User: The target is an acyl-CoA thioesterase from Erwiniaceae: MKRYPWFKNKPCLDGSPCPYPLEFAVERVSRFEEVDSIHVVWHGHYASYFEDARVALGEHFGIGYSTLCRERTPAPVKQMFVDYHSPLAFAERCRIIARLHWCEAARMNMSYQIFSVPHHKMVARGYTVQMFTLPGGMYFVEQPAFYAAFCQRWKSGLLQTLSAGK

The starting minibinder is: SMAGLTSSERKIVLAIEQIKELEEDMKQFNERDREQGVPPEERRRRARARRRQFIRDAALFLAQFAILLAEDAIAEALS

Folding the sequences together gives this model.
């Protein structure tokens, strides 16, 4: 199993091997309002870049914002980390890869990489932790039913043919 | 490991799993400070603050979980 800098690959609670992370990629072109006076993206905007990929991953796999709203299970970001590697220039195209890592607790462990398309180099990377909440803000102990069902399809290998997104 | 567990027992296992994840979250931040060359005195100060936050987060989670366990026990007794 490939080793990732965050979120350990540990066996499932039933002893079976850890499923591979699910991934989805999007492309984005930096916008004028994101660029500072020296024509590079101000580093504080990379959280919104991660968000673009997270949203796209969620829509692709059917666990996105619309599903969370319909199921009444908000999943606020509890922790975020960003590691800055190289600047992204004005109007520069980048590729953002989100990876959802296997976890049996009622949370989503997501990592991100941002690559410059023309320069083929890492711009930034990081991760978020989200925890599912009930209306009123209490945390789920068990995964919400829709998410548990999603995880079973993931563990069974059914989702791996769908991870080859843009 | 999960086979044959009651609903309450399964919830206990999953609650412990979340507590373990919260601890790993703290450890990931401490490791990044070391990788980024944060001086030892500052790393210790940050680690203490993160440990206090972990304890608060875990305590809040466990308080909510205790309510859920009590509800399960009452429902089981009434069935």

Where do they meet?

Model: Every structure and binding outcome here comes from computation rather than experiment. The binder's first helix lies across target strands carrying Gln79, Phe81, Arg107 and Met131, and reaches the neighbouring loops. Its second helix rests against the target loop running from Met138 to Glu142. Each variant is compared with the baseline, the best design so far.

User: Is R10L predicted to be deleterious to binding?

Model: Yes, deleterious, so the baseline stays. Binder Arg10, in the first helix, forms a salt bridge with target Glu142. Leucine has no charge and finds no steady partner, and new packing elsewhere apparently fails to compensate.

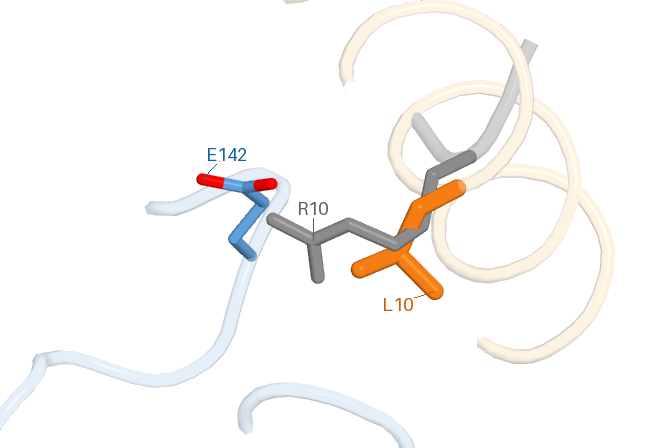
R10L beside target Glu142, with the old side chain gray, the new one orange and the target blue. Here and below, any dashes link polar atoms that lie close in one sampled model; only those that persist from model to model count as bonds in the text.

User: Classify the predicted effect of R10V on binding as increased, decreased or unchanged.

Model: Greatly decreased, so Arg10 stays. Valine also gives up target Glu142, and binder Gln18 and Glu21 lose their polar links to target Arg107. Valine's poor fit to helices may explain the heavier penalty.

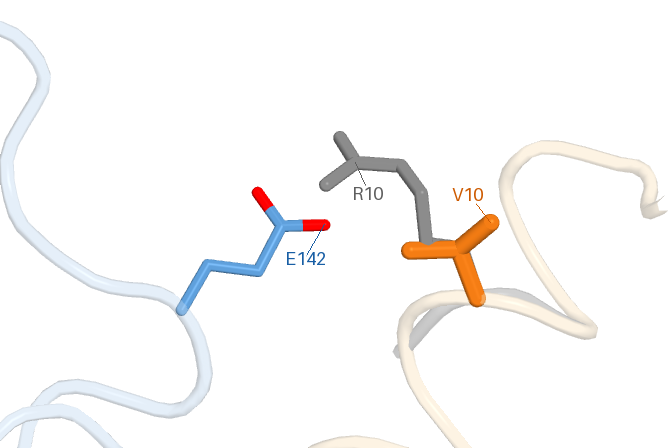
R10V beside target Glu142.

User: Does the F61V variant show enhanced predicted affinity over the baseline?

Model: Yes, enhanced, and it becomes the baseline. In the second helix, Phe61 lies against target Tyr139 and Val141, whereas valine touches only Tyr139. Binder Leu14 now reaches Val141, and Leu22 meets target Met131. Some polar links disappear, but removing the ring may let the first helix settle more snugly.

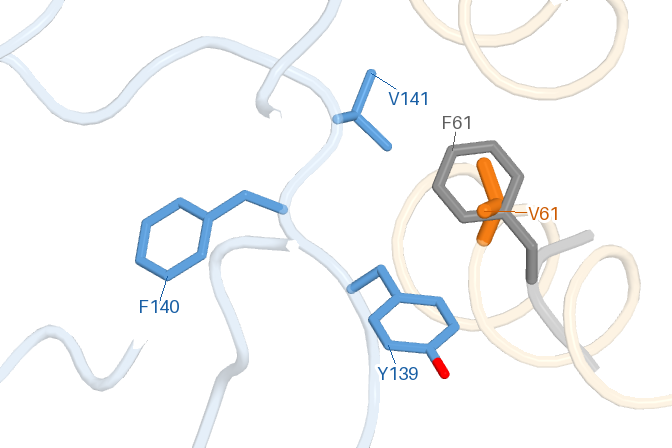
F61V with target Tyr139, Phe140 and Val141.

User: Is E21D expected to harm binding?

Model: Yes, it is deleterious and is dropped. Glu21, in the first helix, pairs with target Lys10 and rests against Cys103 and Arg107. Aspartate keeps the salt bridge but misses Cys103, and binder Gln18 loses its hydrogen bond to Arg107. With the charge unchanged, the shorter reach is the likely cause.

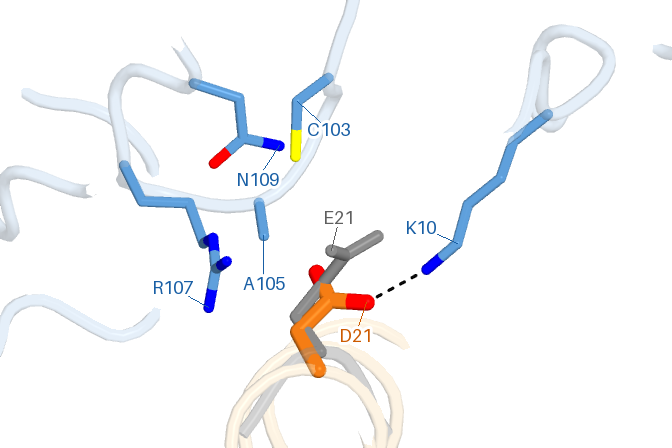
E21D with target Lys10, Cys103 and Arg107.

User: How would you classify the modelled effect of E17L together with E21D?

Model: Binding is essentially unchanged, and the baseline stays. In the first helix, Leu17 trades glutamate's salt bridge with target Lys10 for packing against Glu104 and Ala105. Binder Asp21 keeps only its contact with target Arg107. Since E21D alone is harmful, the leucine appears to offset its cost.

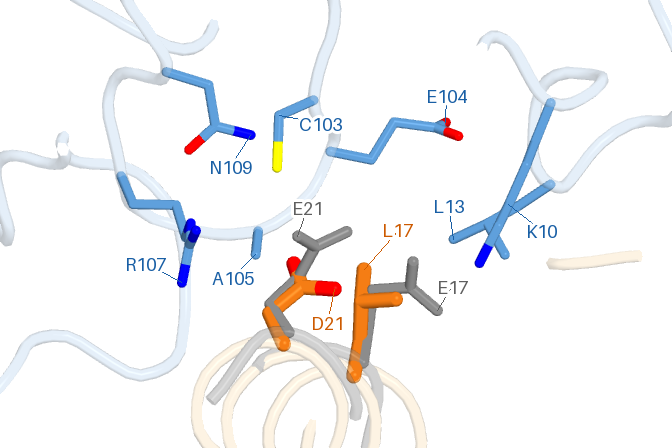
E17L and E21D with target Lys10, Glu104, Ala105 and Arg107.

User: Does combining R10L and L14V enhance predicted affinity?

Model: No, it is sharply diminished, and neither edit is kept. In the baseline, Arg10 pairs with target Glu142, while Leu14, a helical turn along, covers target Val141 and Glu142. The variant cannot be placed reliably on the target, so its contacts are unknown. Weakening neighbouring anchors together may unseat this end of the helix.

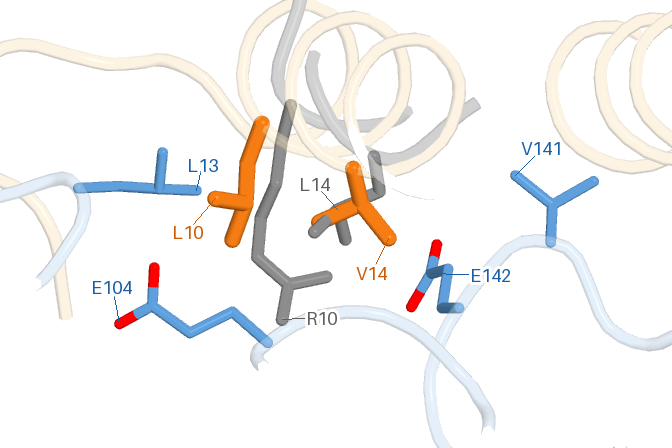
R10L and L14V with target Val141 and Glu142.

User: Is E17L with F29A deleterious to modelled binding?

Model: No, it is advantageous, and both edits enter the baseline. Leu17 again exchanges the salt bridge to target Lys10 for packing on Glu104 and Ala105. Further along the first helix, Phe29 contacts target Gln79, Phe81 and Tyr127, while alanine only grazes Gln79. The ring seems dispensable here, though neither edit can be credited alone.

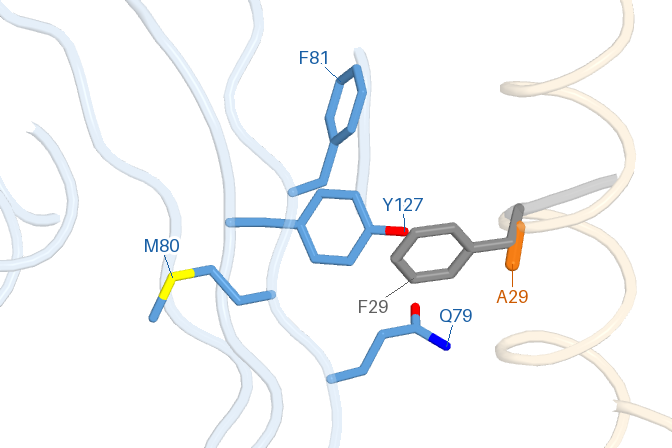
F29A with target Gln79, Phe81 and Tyr127.

User: Classify the predicted effect of L17F plus I67T on binding.

Model: Greatly decreased, so both are dropped. Phe17 meets target Glu104 and Ala105 as leucine does, but the second helix's Thr67 barely reaches target Met138, which isoleucine packs against. Binder Gln18 also loses its hydrogen bond to target Arg107. Crowding by the ring, lost nonpolar contact, or both could be responsible.

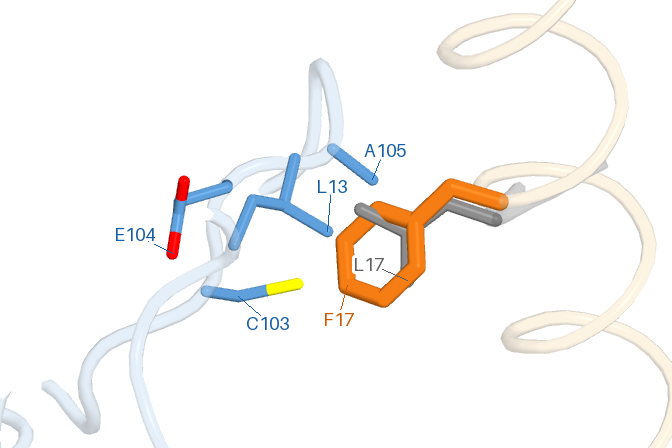
L17F with target Leu13, Glu104 and Ala105.

User: Does Q36L show enhanced computed affinity over the baseline?

Model: No, comparable, so Gln36 stays. Late in the first helix, either side chain leans on target Phe81, and extra hydrophobicity brings no evident gain. The bond from binder Gln18 to target Arg107 disappears here too, so its loss does not always signal a penalty.

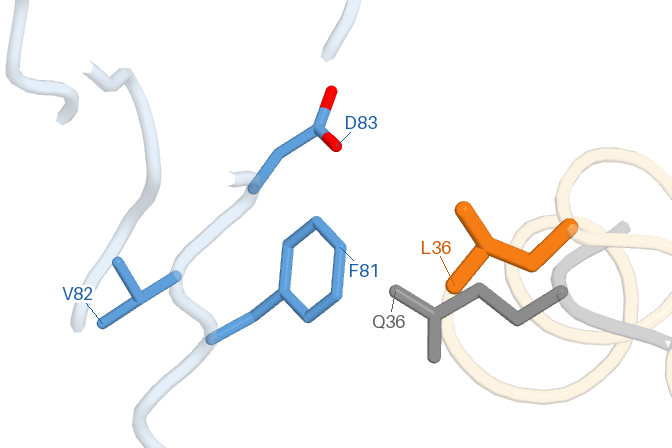
Q36L with target Phe81, Val82 and Asp83.

User: Is M2F predicted to be deleterious?

Model: No, it is neutral and is not kept. In the binder's opening loop, methionine and phenylalanine both touch target Leu13, which seems to accept either nonpolar partner.

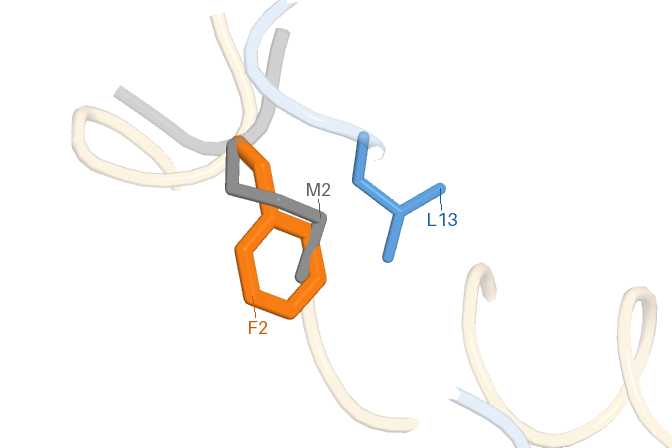
M2F beside target Leu13.

User: Is modelled binding increased, decreased or unchanged by R32N?

Model: Increased, and the edit joins the baseline. Arg32, in the first helix, lies against target Phe81 and Tyr127. Asparagine keeps the Phe81 contact and hydrogen bonds to Tyr127. Binder Gln36 also gains a hydrogen bond to target Asp83, and Leu60 meets target Gly137. A short, neutral amide appears to fit these strands better than a long, charged side chain.

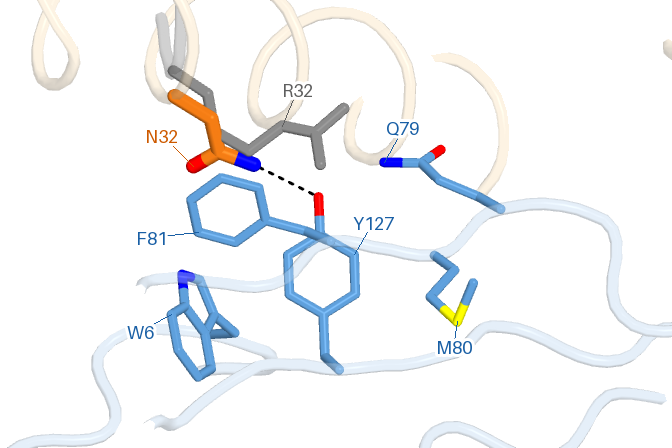
R32N with target Phe81 and Tyr127.

User: Does L22K enhance predicted affinity?

Model: No, it is greatly diminished, so Leu22 stays. Both side chains reach target Met131 from the first helix, but lysine brings positive charge to a nonpolar contact near target Arg107. Binder Gln18 loses its bond to Arg107, and Asp57 its salt bridge with target Lys78. Partly burying a charge among basic neighbours probably accounts for the cost.

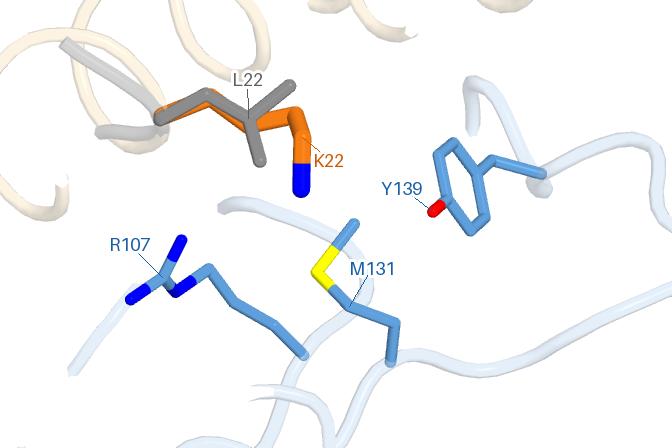
L22K with target Arg107, Met131 and Tyr139.

User: Is Q28Y deleterious to computed binding?

Model: No, it is neutral, and the baseline holds. Gln28, in the first helix, touches target Trp6 and Tyr127. Tyrosine keeps Trp6 and exchanges Tyr127 for target Phe7, hydrogen bonding to its backbone. Binder Glu21 also gains polar links, so the contacts alone do not explain the lack of benefit.

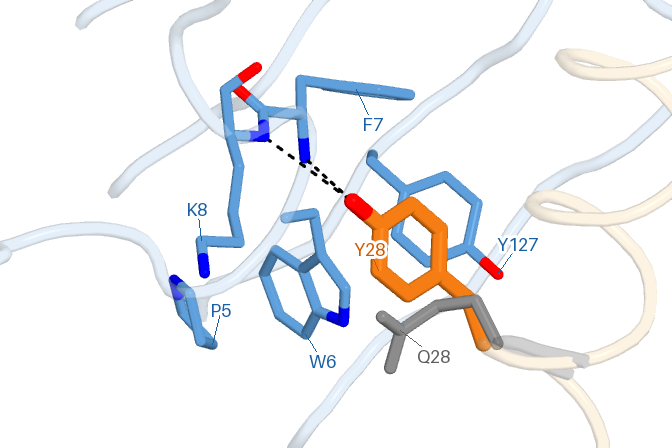
Q28Y with target Trp6, Phe7 and Tyr127.

User: Classify the expected effect of V61I on binding.

Model: Essentially unchanged, so Val61 stays. Both branched side chains sit against target Tyr139. The extra carbon seems tolerated, although binder Leu60 and Ala63 lose some contact with the same target loop.

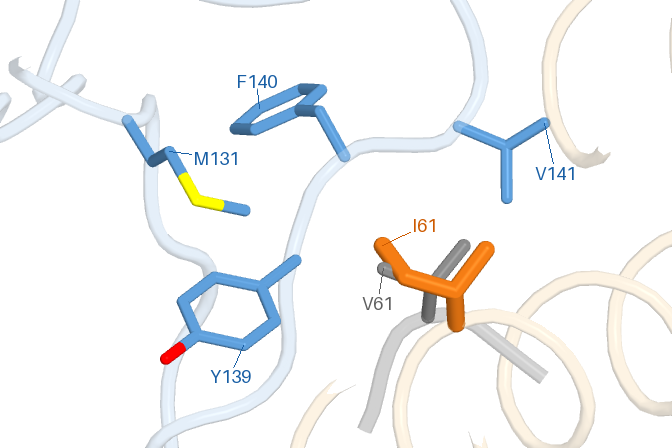
V61I with target Met131, Tyr139 and Val141.

User: Does the L22F variant show enhanced modelled affinity?

Model: No, comparable, and it is not kept. Phenylalanine retains target Met131 and adds Lys78 and Tyr139, but other contacts slip, including binder Leu14 on target Val141. Gains and losses may cancel. This position appears to tolerate bulk far better than positive charge.

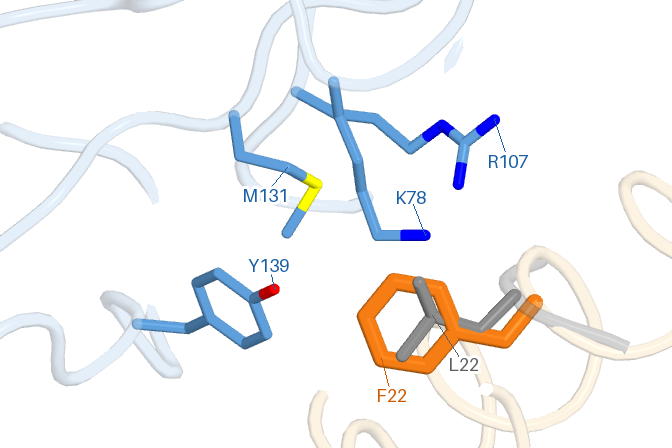
L22F with target Lys78, Met131 and Tyr139.

User: Is D25T with L60S predicted to harm binding?

Model: Yes, the pair is deleterious and is dropped. In the first helix, Asp25 forms a salt bridge with target Arg107, where threonine offers an uncharged hydrogen bond. In the second, Leu60 spans target Gly137, Met138 and Tyr139, while serine keeps only Tyr139, adding a bond to its backbone. Either the lost charge pairing or the reduced packing could matter.

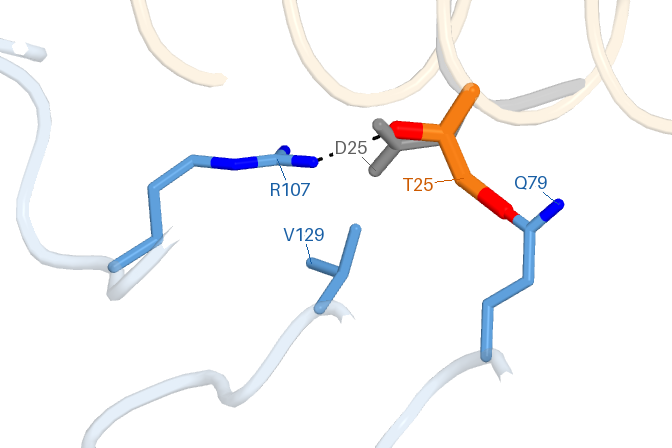
D25T with target Gln79, Arg107 and Val129.

User: How would you classify A63T's computed effect on binding?

Model: About unchanged, so Ala63 stays. Threonine touches target Met138 from the second helix, as alanine does, but binder Gln64 and Ile67 lose their contact with it. The larger side chain may simply take over from its neighbours.

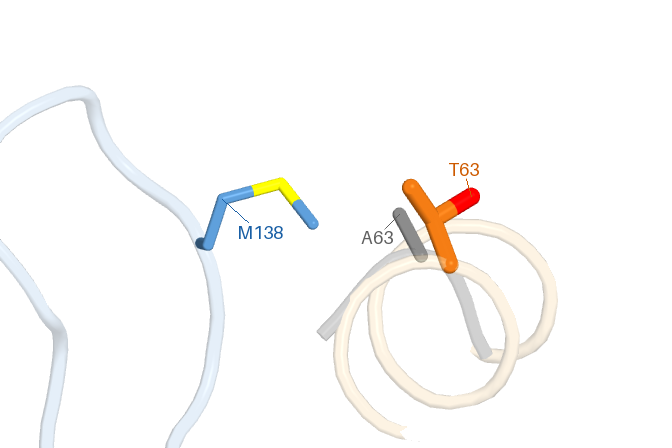
A63T beside target Met138.

User: Does Q53T enhance predicted affinity over the baseline?

Model: No, it is comparable and is not kept. Gln53, in the second helix, only brushes target Lys78, and threonine has no lasting contact. Binder Arg56 comes near the like-charged Lys78 without evident cost. Position 53 seems peripheral.

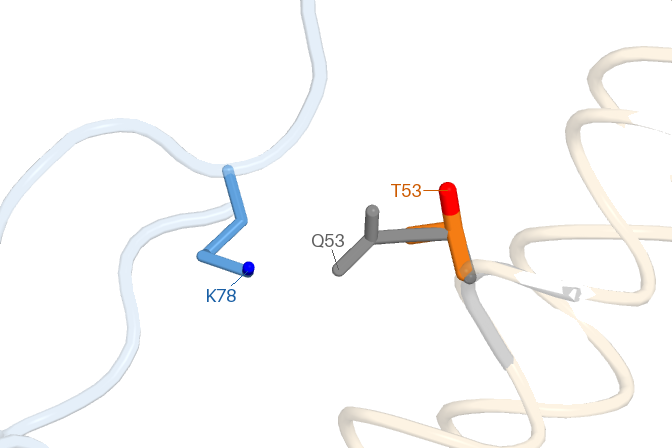
Q53T beside target Lys78.

User: Which design is best overall?

Model: The one carrying E17L, F29A, R32N and F61V. It is predicted to bind far better than the start, with a confidently modelled interface.

Its sequence is: SMAGLTSSERKIVLAILQIKELEEDMKQANENDREQGVPPEERRRRARARRRQFIRDAALVLAQFAILLAEDAIAEALS

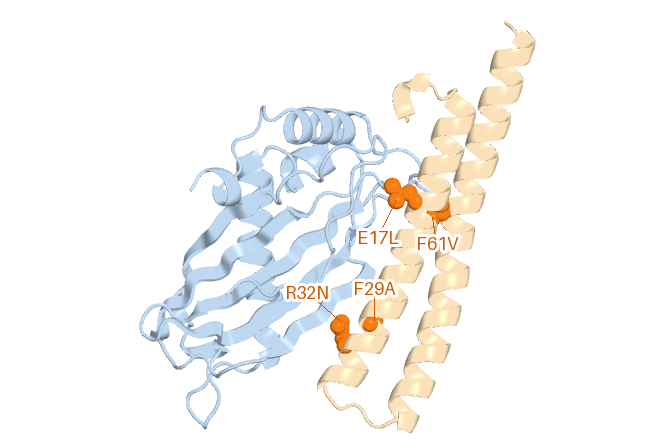
The final complex, with the target pale blue, the binder pale orange and the side chains changed from the start as orange spheres.

User: What does this target want from a binder?

Model: The predictions favor nonpolar packing flanked by matched charges. On the first helix, that means Arg10 for target Glu142, Asp25 for target Arg107, and glutamate's reach at 21. Binder Leu14 covers target Val141 and Glu142, Leu17 meets target Glu104 and Ala105, and a nonpolar residue at 22 lies on target Met131. The binder's amides supply hydrogen bonds: Gln18 to target Ala106 and Arg107, and Asn32 to target Tyr127. Alanine suffices at 29 alongside Leu17.

On the second helix, the favored design pairs Asp57 with target Lys78 and lays Leu60, Val61, Gln64, Ile67 and Leu68 along the target loop from Gly137 to Val141. Valine or isoleucine suits position 61 better than phenylalanine. The edits tried at 2, 28, 36, 53 and 63 make little difference.

The predictions disfavor nonpolar replacements for Arg10, shortening Glu21 and placing lysine at 22. They also disfavor L17F with I67T and D25T with L60S, although the blame within each pair is unresolved.